Substitutions in a nanobody against an anti-sigma factor antagonist

The target is an anti-sigma factor antagonist from a candidate division KSB1 bacterium.

Target sequence: MLFHFYSAEQMMYCETRHENKVLIVSIASHETHFALAHELRTTVFQHIDNGERRMLVDLSRCEFIDSTFLGVLVGSAKKMNAAQGEFKLAGLGRNVRRLLQLTNLNRVFEAYENRQEALAAFYNCREVF

Starting nanobody, numbered sequentially along the chain: QVQLQESGGGLEQPGGSLRLSCATSGVIVGPFALGWYRQAPGKQRELVATFIGDDGKYYADFVEGRFTISRDNAKNTVYLQMNGLRPEDTAVYYCHALDIEVPELTVNEYWGQGTQVTVSS

Backbone model:
Amino acid sequence: MLFHFYSAEQMMYCETRHENKVLIVSIASHETHFALAHELRTTVFQHIDNGERRMLVDLSRCEFIDSTFLGVLVGSAKKMNAAQGEFKLAGLGRNVRRLLQLTNLNRVFEAYENRQEALAAFYNCREVF
Amino acid sequence: QVQLQESGGGLEQPGGSLRLSCATSGVIVGPFALGWYRQAPGKQRELVATFIGDDGKYYADFVEGRFTISRDNAKNTVYLQMNGLRPEDTAVYYCHALDIEVPELTVNEYWGQGTQVTVSS
């Protein structure tokens, strides 16, 4: 069996950093593909298993996601929900928003226009008399 | 158990046509995605065409209007009509289904074994 190797540039499009105790996973690719979906799943699941409970996936640089990538986003949300954590999306372009609406998954995800709004939402509190 | 079985692949001349079929065994009621990916030698597997949600269809840009996805729900079969075939369409074509159970968000992903399409030069 021959192994096919992808270029390192194509395999390294999931960037992570912490900001205000939220793990931000940024997708640094215009379009998703099969290998990127696998990379995202590995990254997200490993971090949740290691105790991360506040995660933001930033899609602002990504114009198109395929159905395999969509499945990873759903599985990620499910895994975080089971861990009683928070999973949010930011920066959805027109095509991604349309995909979520067509699949009725717009109710599954908390999605925000940009990273700043999403980060603020992790700390939104209400006063009750 | 859900299984996907592709058929209809083969050898064709440039400009020719093929119709791929994918029969499902088992029950997928209202899948979130049902369609076709392909993988050429040395390349990543890539989306070709798929049904998404209730009424959505997506085609990859490289399809350029040459392929049409359709389905027969009574037969649990999805089709890919491939017209205007080119040598770069040579690949293994895989049927793909994605079913997401709400509210549990259980993701069930299914792949067929693939059918070879070869377009000679």

All structures and effects here come from comparing computer predictions of the complex, not from measurements.

Round 1 applied G53M/V107Y to the starting nanobody, the initial reference, and predicted binding was reduced. Gly53 in CDR2 had grazed the target's Leu102 and Thr103, while Val107 in CDR3 had packed on its helical Gly71 and Val74. The variant could not be placed reliably. A glycine lets a partner come close to a helix, so tyrosine may have been too bulky there, though Met53 could also be responsible.

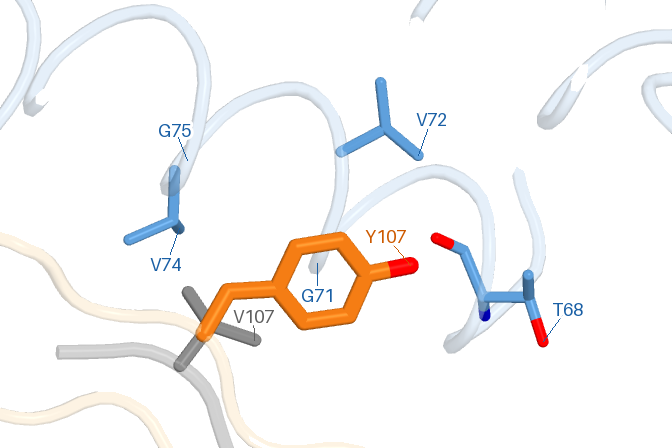
V107Y on the reference pose near target Gly71 and Val74, with the old side chain gray, the new one orange and target residues blue. The close-ups each come from a single predicted structure, whose polar contacts are dashed; the text counts only contacts that most of the models share.

Round 2 tested A33L/Y58W, which underperformed in silico. Ala33 in CDR1 had only brushed target Ser67, and Tyr58 in CDR2 had no steady partner. Both replacements added bulk, but with no dependable model of the complex, the contacts did not explain the loss.

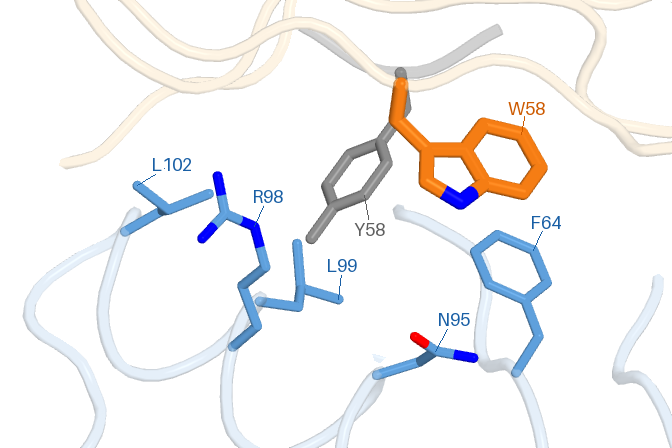
Y58W near target Phe64, Leu99 and Leu102.

With L105R in round 3, the modelled interaction got weaker. The binder's Leu105, in CDR3, had rested on target Val74, Lys78 and Val108, and the variant's position was uncertain. Arginine probably suited this site poorly, bringing a positive charge to two nonpolar valines and a lysine.

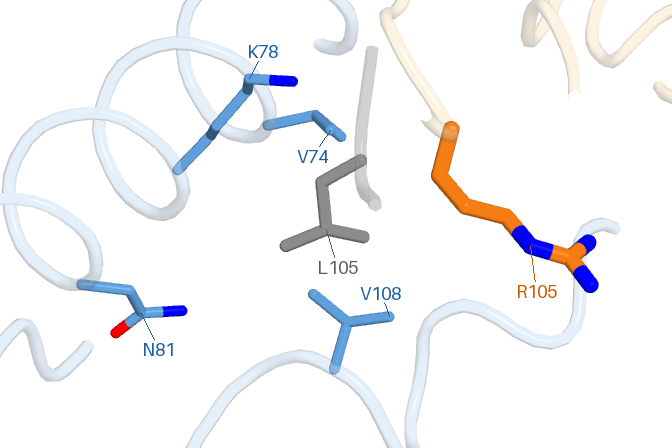
L105R on the reference pose near target Val74, Lys78 and Val108.

Round 4 combined Y58F/L105E/V107Q for a predicted loss. Position 58 gave up a hydroxyl with no steady partner, and two nonpolar CDR3 residues that had shared target Val74 became polar. No clear binding mode emerged. Glutamate might in principle pair with target Lys78, but burying polar groups is costly, which may have mattered more.

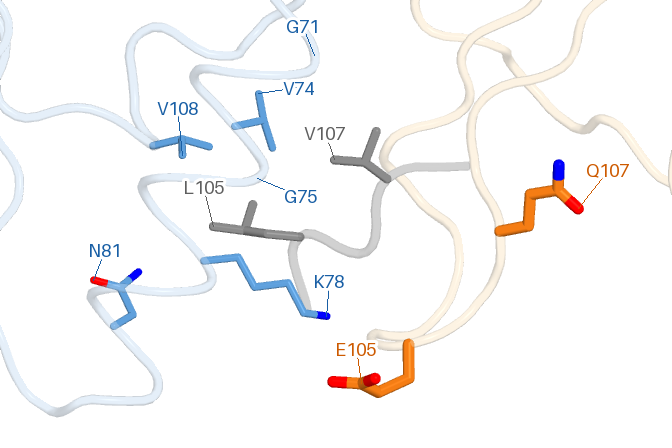
L105E/V107Q on the reference pose near target Gly71, Val74 and Lys78.

D54W, in round 5, was expected to be a weaker binder. Asp54 in CDR2 had lain at the fringe, hardly reaching target Leu102 and Asn104. The tryptophan variant had no trustworthy placement, and such faint original contacts did not reveal why.

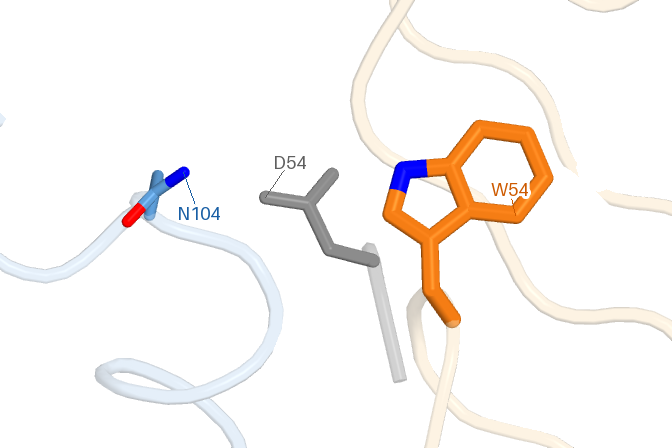
D54W near target Asn104.

Round 6 introduced L98R/I100Y/L105F, and predicted binding fell. In CDR3, Leu98 had packed on target Ser67 and Gly71, while Ile100 and Leu105 both met target Val74. The variant was not convincingly docked. A charge and two aromatic rings may have disrupted this aliphatic surface, but their effects could not be separated.

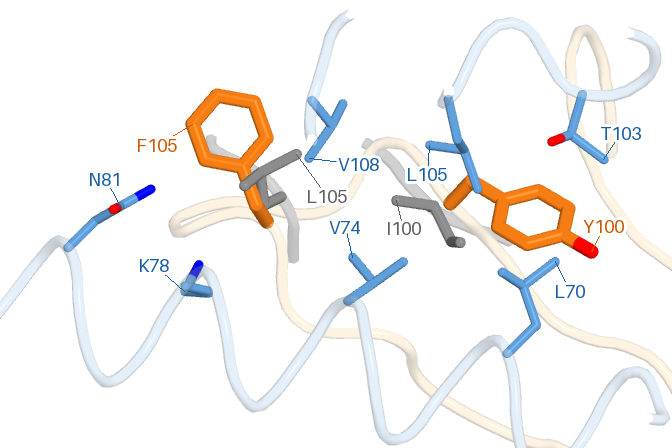
L105F/I100Y on the reference pose near target Val74, Lys78 and Leu105.

In round 7, L105T underperformed the reference in silico, and its orientation remained unresolved. Threonine is shorter and more polar than leucine, so it probably could not cover target Val74, Val108 and the hydrocarbon stem of Lys78. Together with arginine, it suggested that this site favored a nonpolar side chain with enough reach.

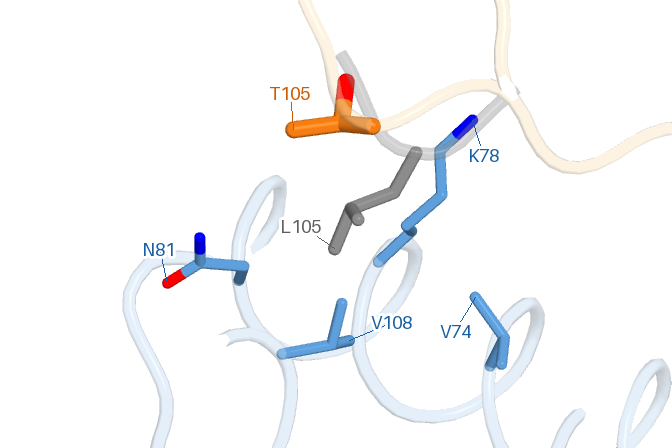
L105T near target Val74, Lys78 and Val108.

Round 8 tried I100L/E104K/T106V, and the modelled interaction weakened. Ile100 had packed on target Val74, while Thr106 and the backbone of Glu104 had hydrogen bonded to target Lys78. No reliable complex was obtained. Valine lacks threonine's hydroxyl, and Lys104 could repel the target's lysine, so either might have contributed, as might the altered branching at position 100.

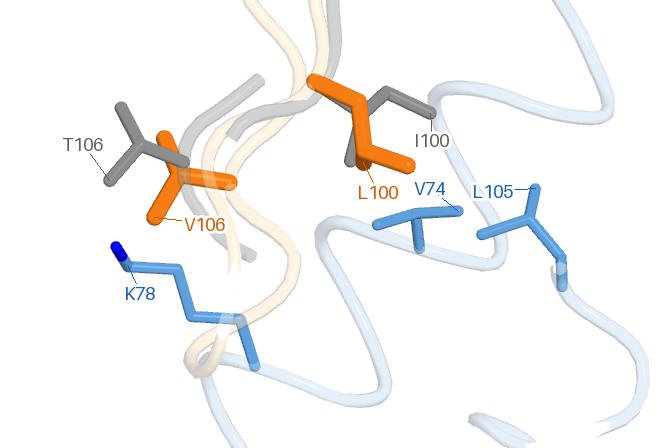
I100L/T106V on the reference pose near target Val74 and Lys78.

I100M gave a predicted loss in round 9. Methionine kept the position nonpolar, yet the variant found no definite seat on the target. Isoleucine's compact, branched shape may have been important for meeting target Val74 or steadying CDR3.

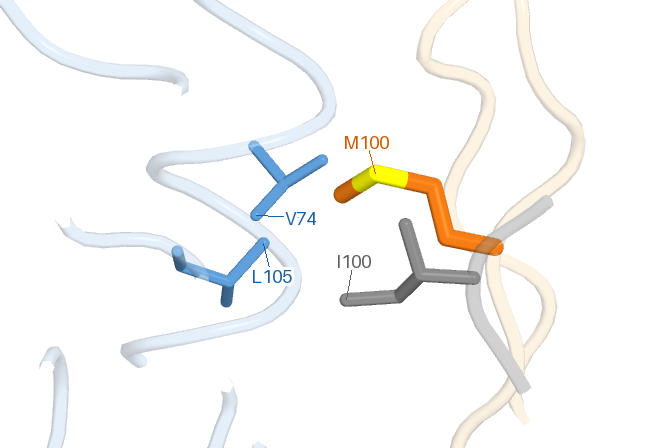
I100M on the reference pose near target Val74 and Leu105.

Round 10 made the substitution L98I, which reduced predicted binding and left the docking in doubt. Leu98 had lain against target Ser67 and Gly71. Isoleucine has the same atoms but branches nearer the backbone, which suggested that the fit against these small residues depended on shape as well as hydrophobicity.

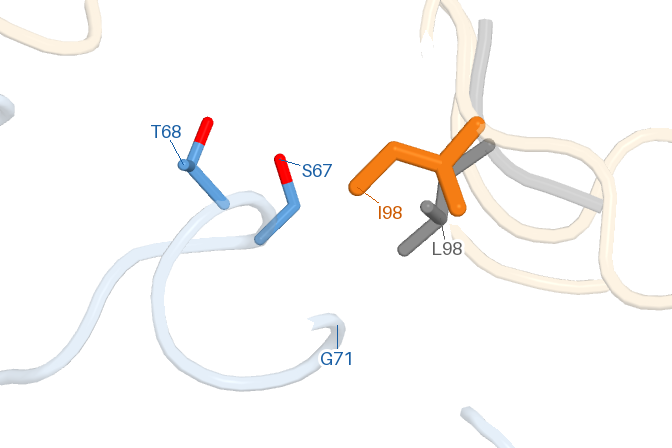
L98I near target Ser67, Thr68 and Gly71.

The round 11 variant, G56S/L105V, was expected to bind more weakly. Gly56 in CDR2 had skimmed target Leu102, and the variant's arrangement could not be established. Valine, like threonine, may have fallen short of the patch around target Val74 and Val108, although losing glycine's flexibility could also have counted.

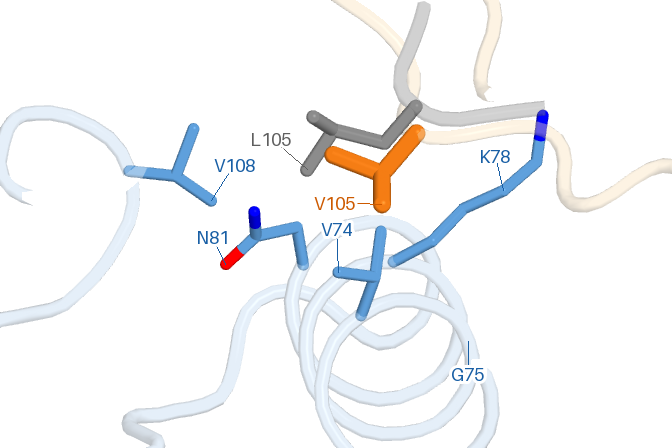
L105V on the reference pose near target Val74, Lys78 and Val108.

Round 12 tested F32T, which produced a large predicted gain. Phe32 in CDR1 had packed on target Thr103 and Leu105, whereas Thr32 kept only Thr103. The binder's Ile100 now reached the target's Leu105, and its Glu109 lost a hydrogen bond to target Thr68. Removing the ring may have relieved crowding and let CDR3 settle, though these contacts hardly explained the size of the gain. This variant became the reference.

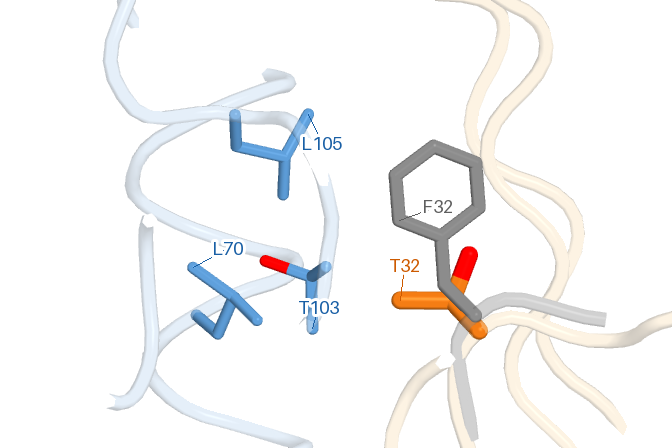
F32T near target Leu70, Thr103 and Leu105.

In round 13, I52V/I100F/L105Y sharply reduced predicted binding. Ile52 in CDR2 had packed on target Leu99 and Thr103, Ile100 on target Val74 and Leu105, and the binder's Leu105 on its usual patch. No credible complex remained. Shortening one nonpolar contact while placing rings at two others probably spoiled the fit, and the reference stayed.

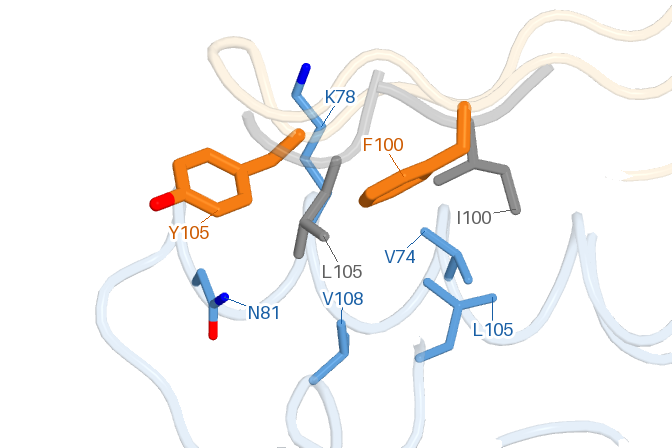
L105Y/I100F on the reference pose near target Val74, Lys78 and Leu105.

Round 14 added A33M/D54R, which outperformed the reference in silico. Where Ala33 had scarcely met target Ser67, Met33 packed on both Asp66 and Ser67. Arg54, like the aspartate before it, only grazed target Leu102. Elsewhere, Ile52 gained target Phe64 and Leu98 gained target Leu70, while Gln44 lost its packing on target Ala35 and Arg45 its backbone hydrogen bond with target Phe34. Flexible methionine may have filled spare room, but neither substitution was tested alone, and the earlier Leu33 had come with a different partner and background. Both were carried forward.

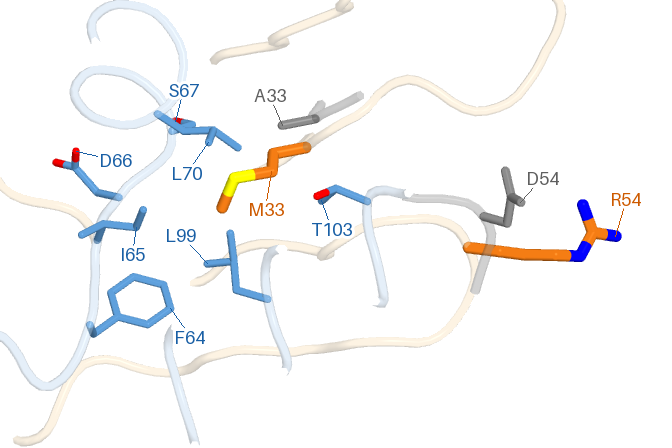
A33M/D54R near target Phe64, Asp66 and Ser67.

With Y58R/V102I/T106Q in round 15, the modelled interaction got stronger. Tyr58 had by then come to rest on target Phe64, and Arg58 kept that packing while adding a salt bridge to target Glu31. Arginine can do both because its charged tip sits on a long hydrocarbon stem. In CDR3, Ile102 packed on the target's Leu105, which valine had only brushed. Gln106 hydrogen bonded to target Lys78, from which Thr106 had drifted. Tyr37 and Leu47 lost packing on target Asp66, and Ile52 on target Phe64. Any of the substitutions could have helped, and all entered the reference.

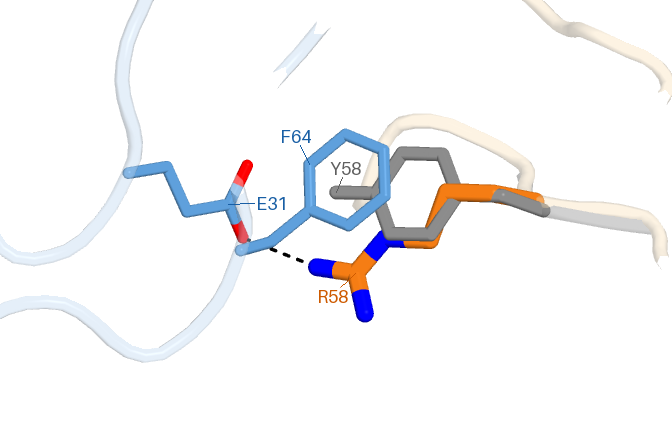
Y58R near target Glu31 and Phe64.

Round 16 tried L98P/L105Y and brought a large predicted loss, with no secure placement. Leu98 had covered target Ser67, Leu70 and Gly71. Proline offers less reach and constrains the backbone, while tyrosine may have been too large for the site between target Val74, Lys78 and Val108. Neither was kept.

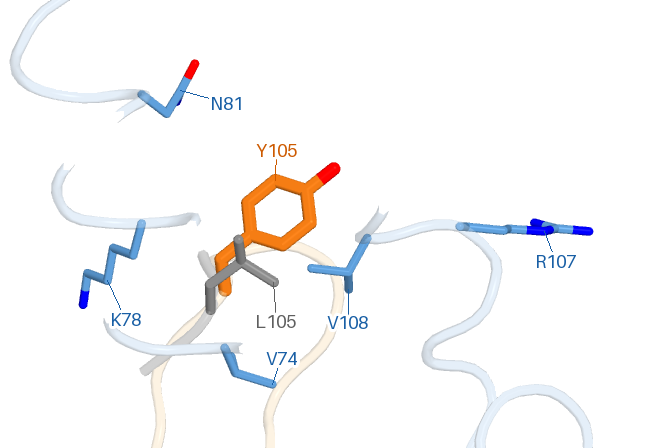
L105Y near target Val74, Lys78 and Val108.

E104S, in round 17, left predicted binding essentially unchanged. Glutamate and serine alike made only glancing contact with target Lys78, suggesting that this CDR3 side chain contributed little. The reference retained Glu104.

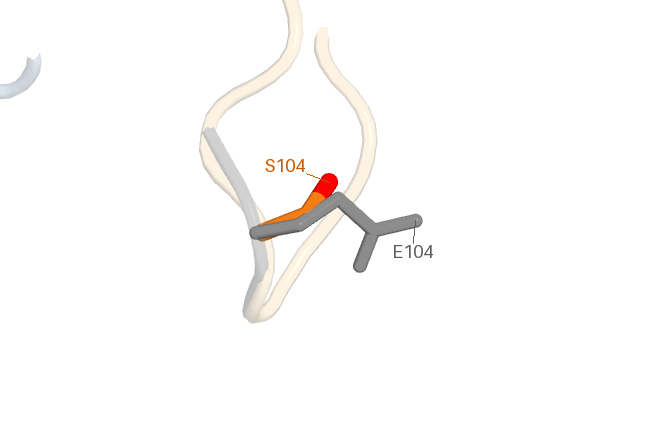
E104S, with no target residue close enough to be drawn.

The best design was the round 15 variant, F32T/A33M/D54R/Y58R/V102I/T106Q. It had a confidently modelled interface and was expected to be a much stronger binder than the starting nanobody.

Final sequence: QVQLQESGGGLEQPGGSLRLSCATSGVIVGPTMLGWYRQAPGKQRELVATFIGRDGKRYADFVEGRFTISRDNAKNTVYLQMNGLRPEDTAVYYCHALDIEIPELQVNEYWGQGTQVTVSS

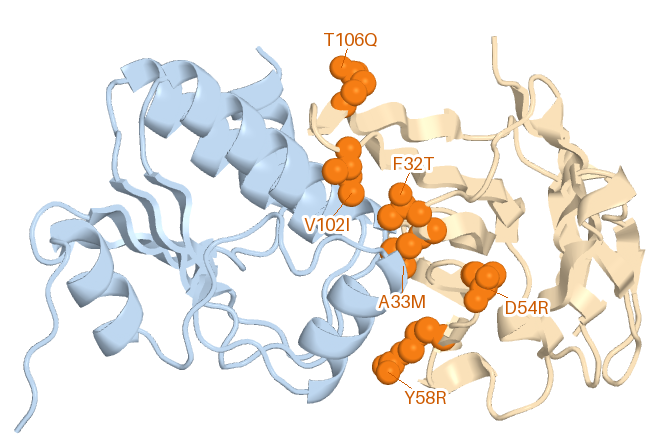
The final complex, with the target pale blue, the binder pale orange and side chains that differ from the start as orange spheres.

For this target, the predictions favor closely fitted aliphatic side chains in CDR3. The binder's Leu98, Ile100, Leu105 and Val107 covered the helical face around target Leu70, Gly71, Val74 and Lys78. Single substitutions supported keeping the first three, while Val107 was changed only in combinations. Beside that face, the predictions favor threonine over phenylalanine at binder position 32, with the binder's Ile100 and Ile102 meeting the target's Leu105.

Around this core, the favored design had Met33 against target Asp66 and Ser67, Ile52 on target Leu99 and Leu102, a long positive side chain at 58 for target Glu31 and Phe64, and a hydrogen bond partner at 106 for target Lys78. None of these was tested in isolation. Unchanged residues also carried the modelled interface: Tyr37 and His96 hydrogen bonded in the target's Asp66 to Thr68 stretch, Leu47 packed on target Phe64, and Arg45 and Trp111 on target Phe34. The binder's Asp61 remained near the like charge of target Glu31, an untested opportunity.

The predictions argue against charged, shorter or aromatic replacements for the binder's Leu105, against tryptophan at 54, and against assuming that similar nonpolar residues are interchangeable at 98 and 100.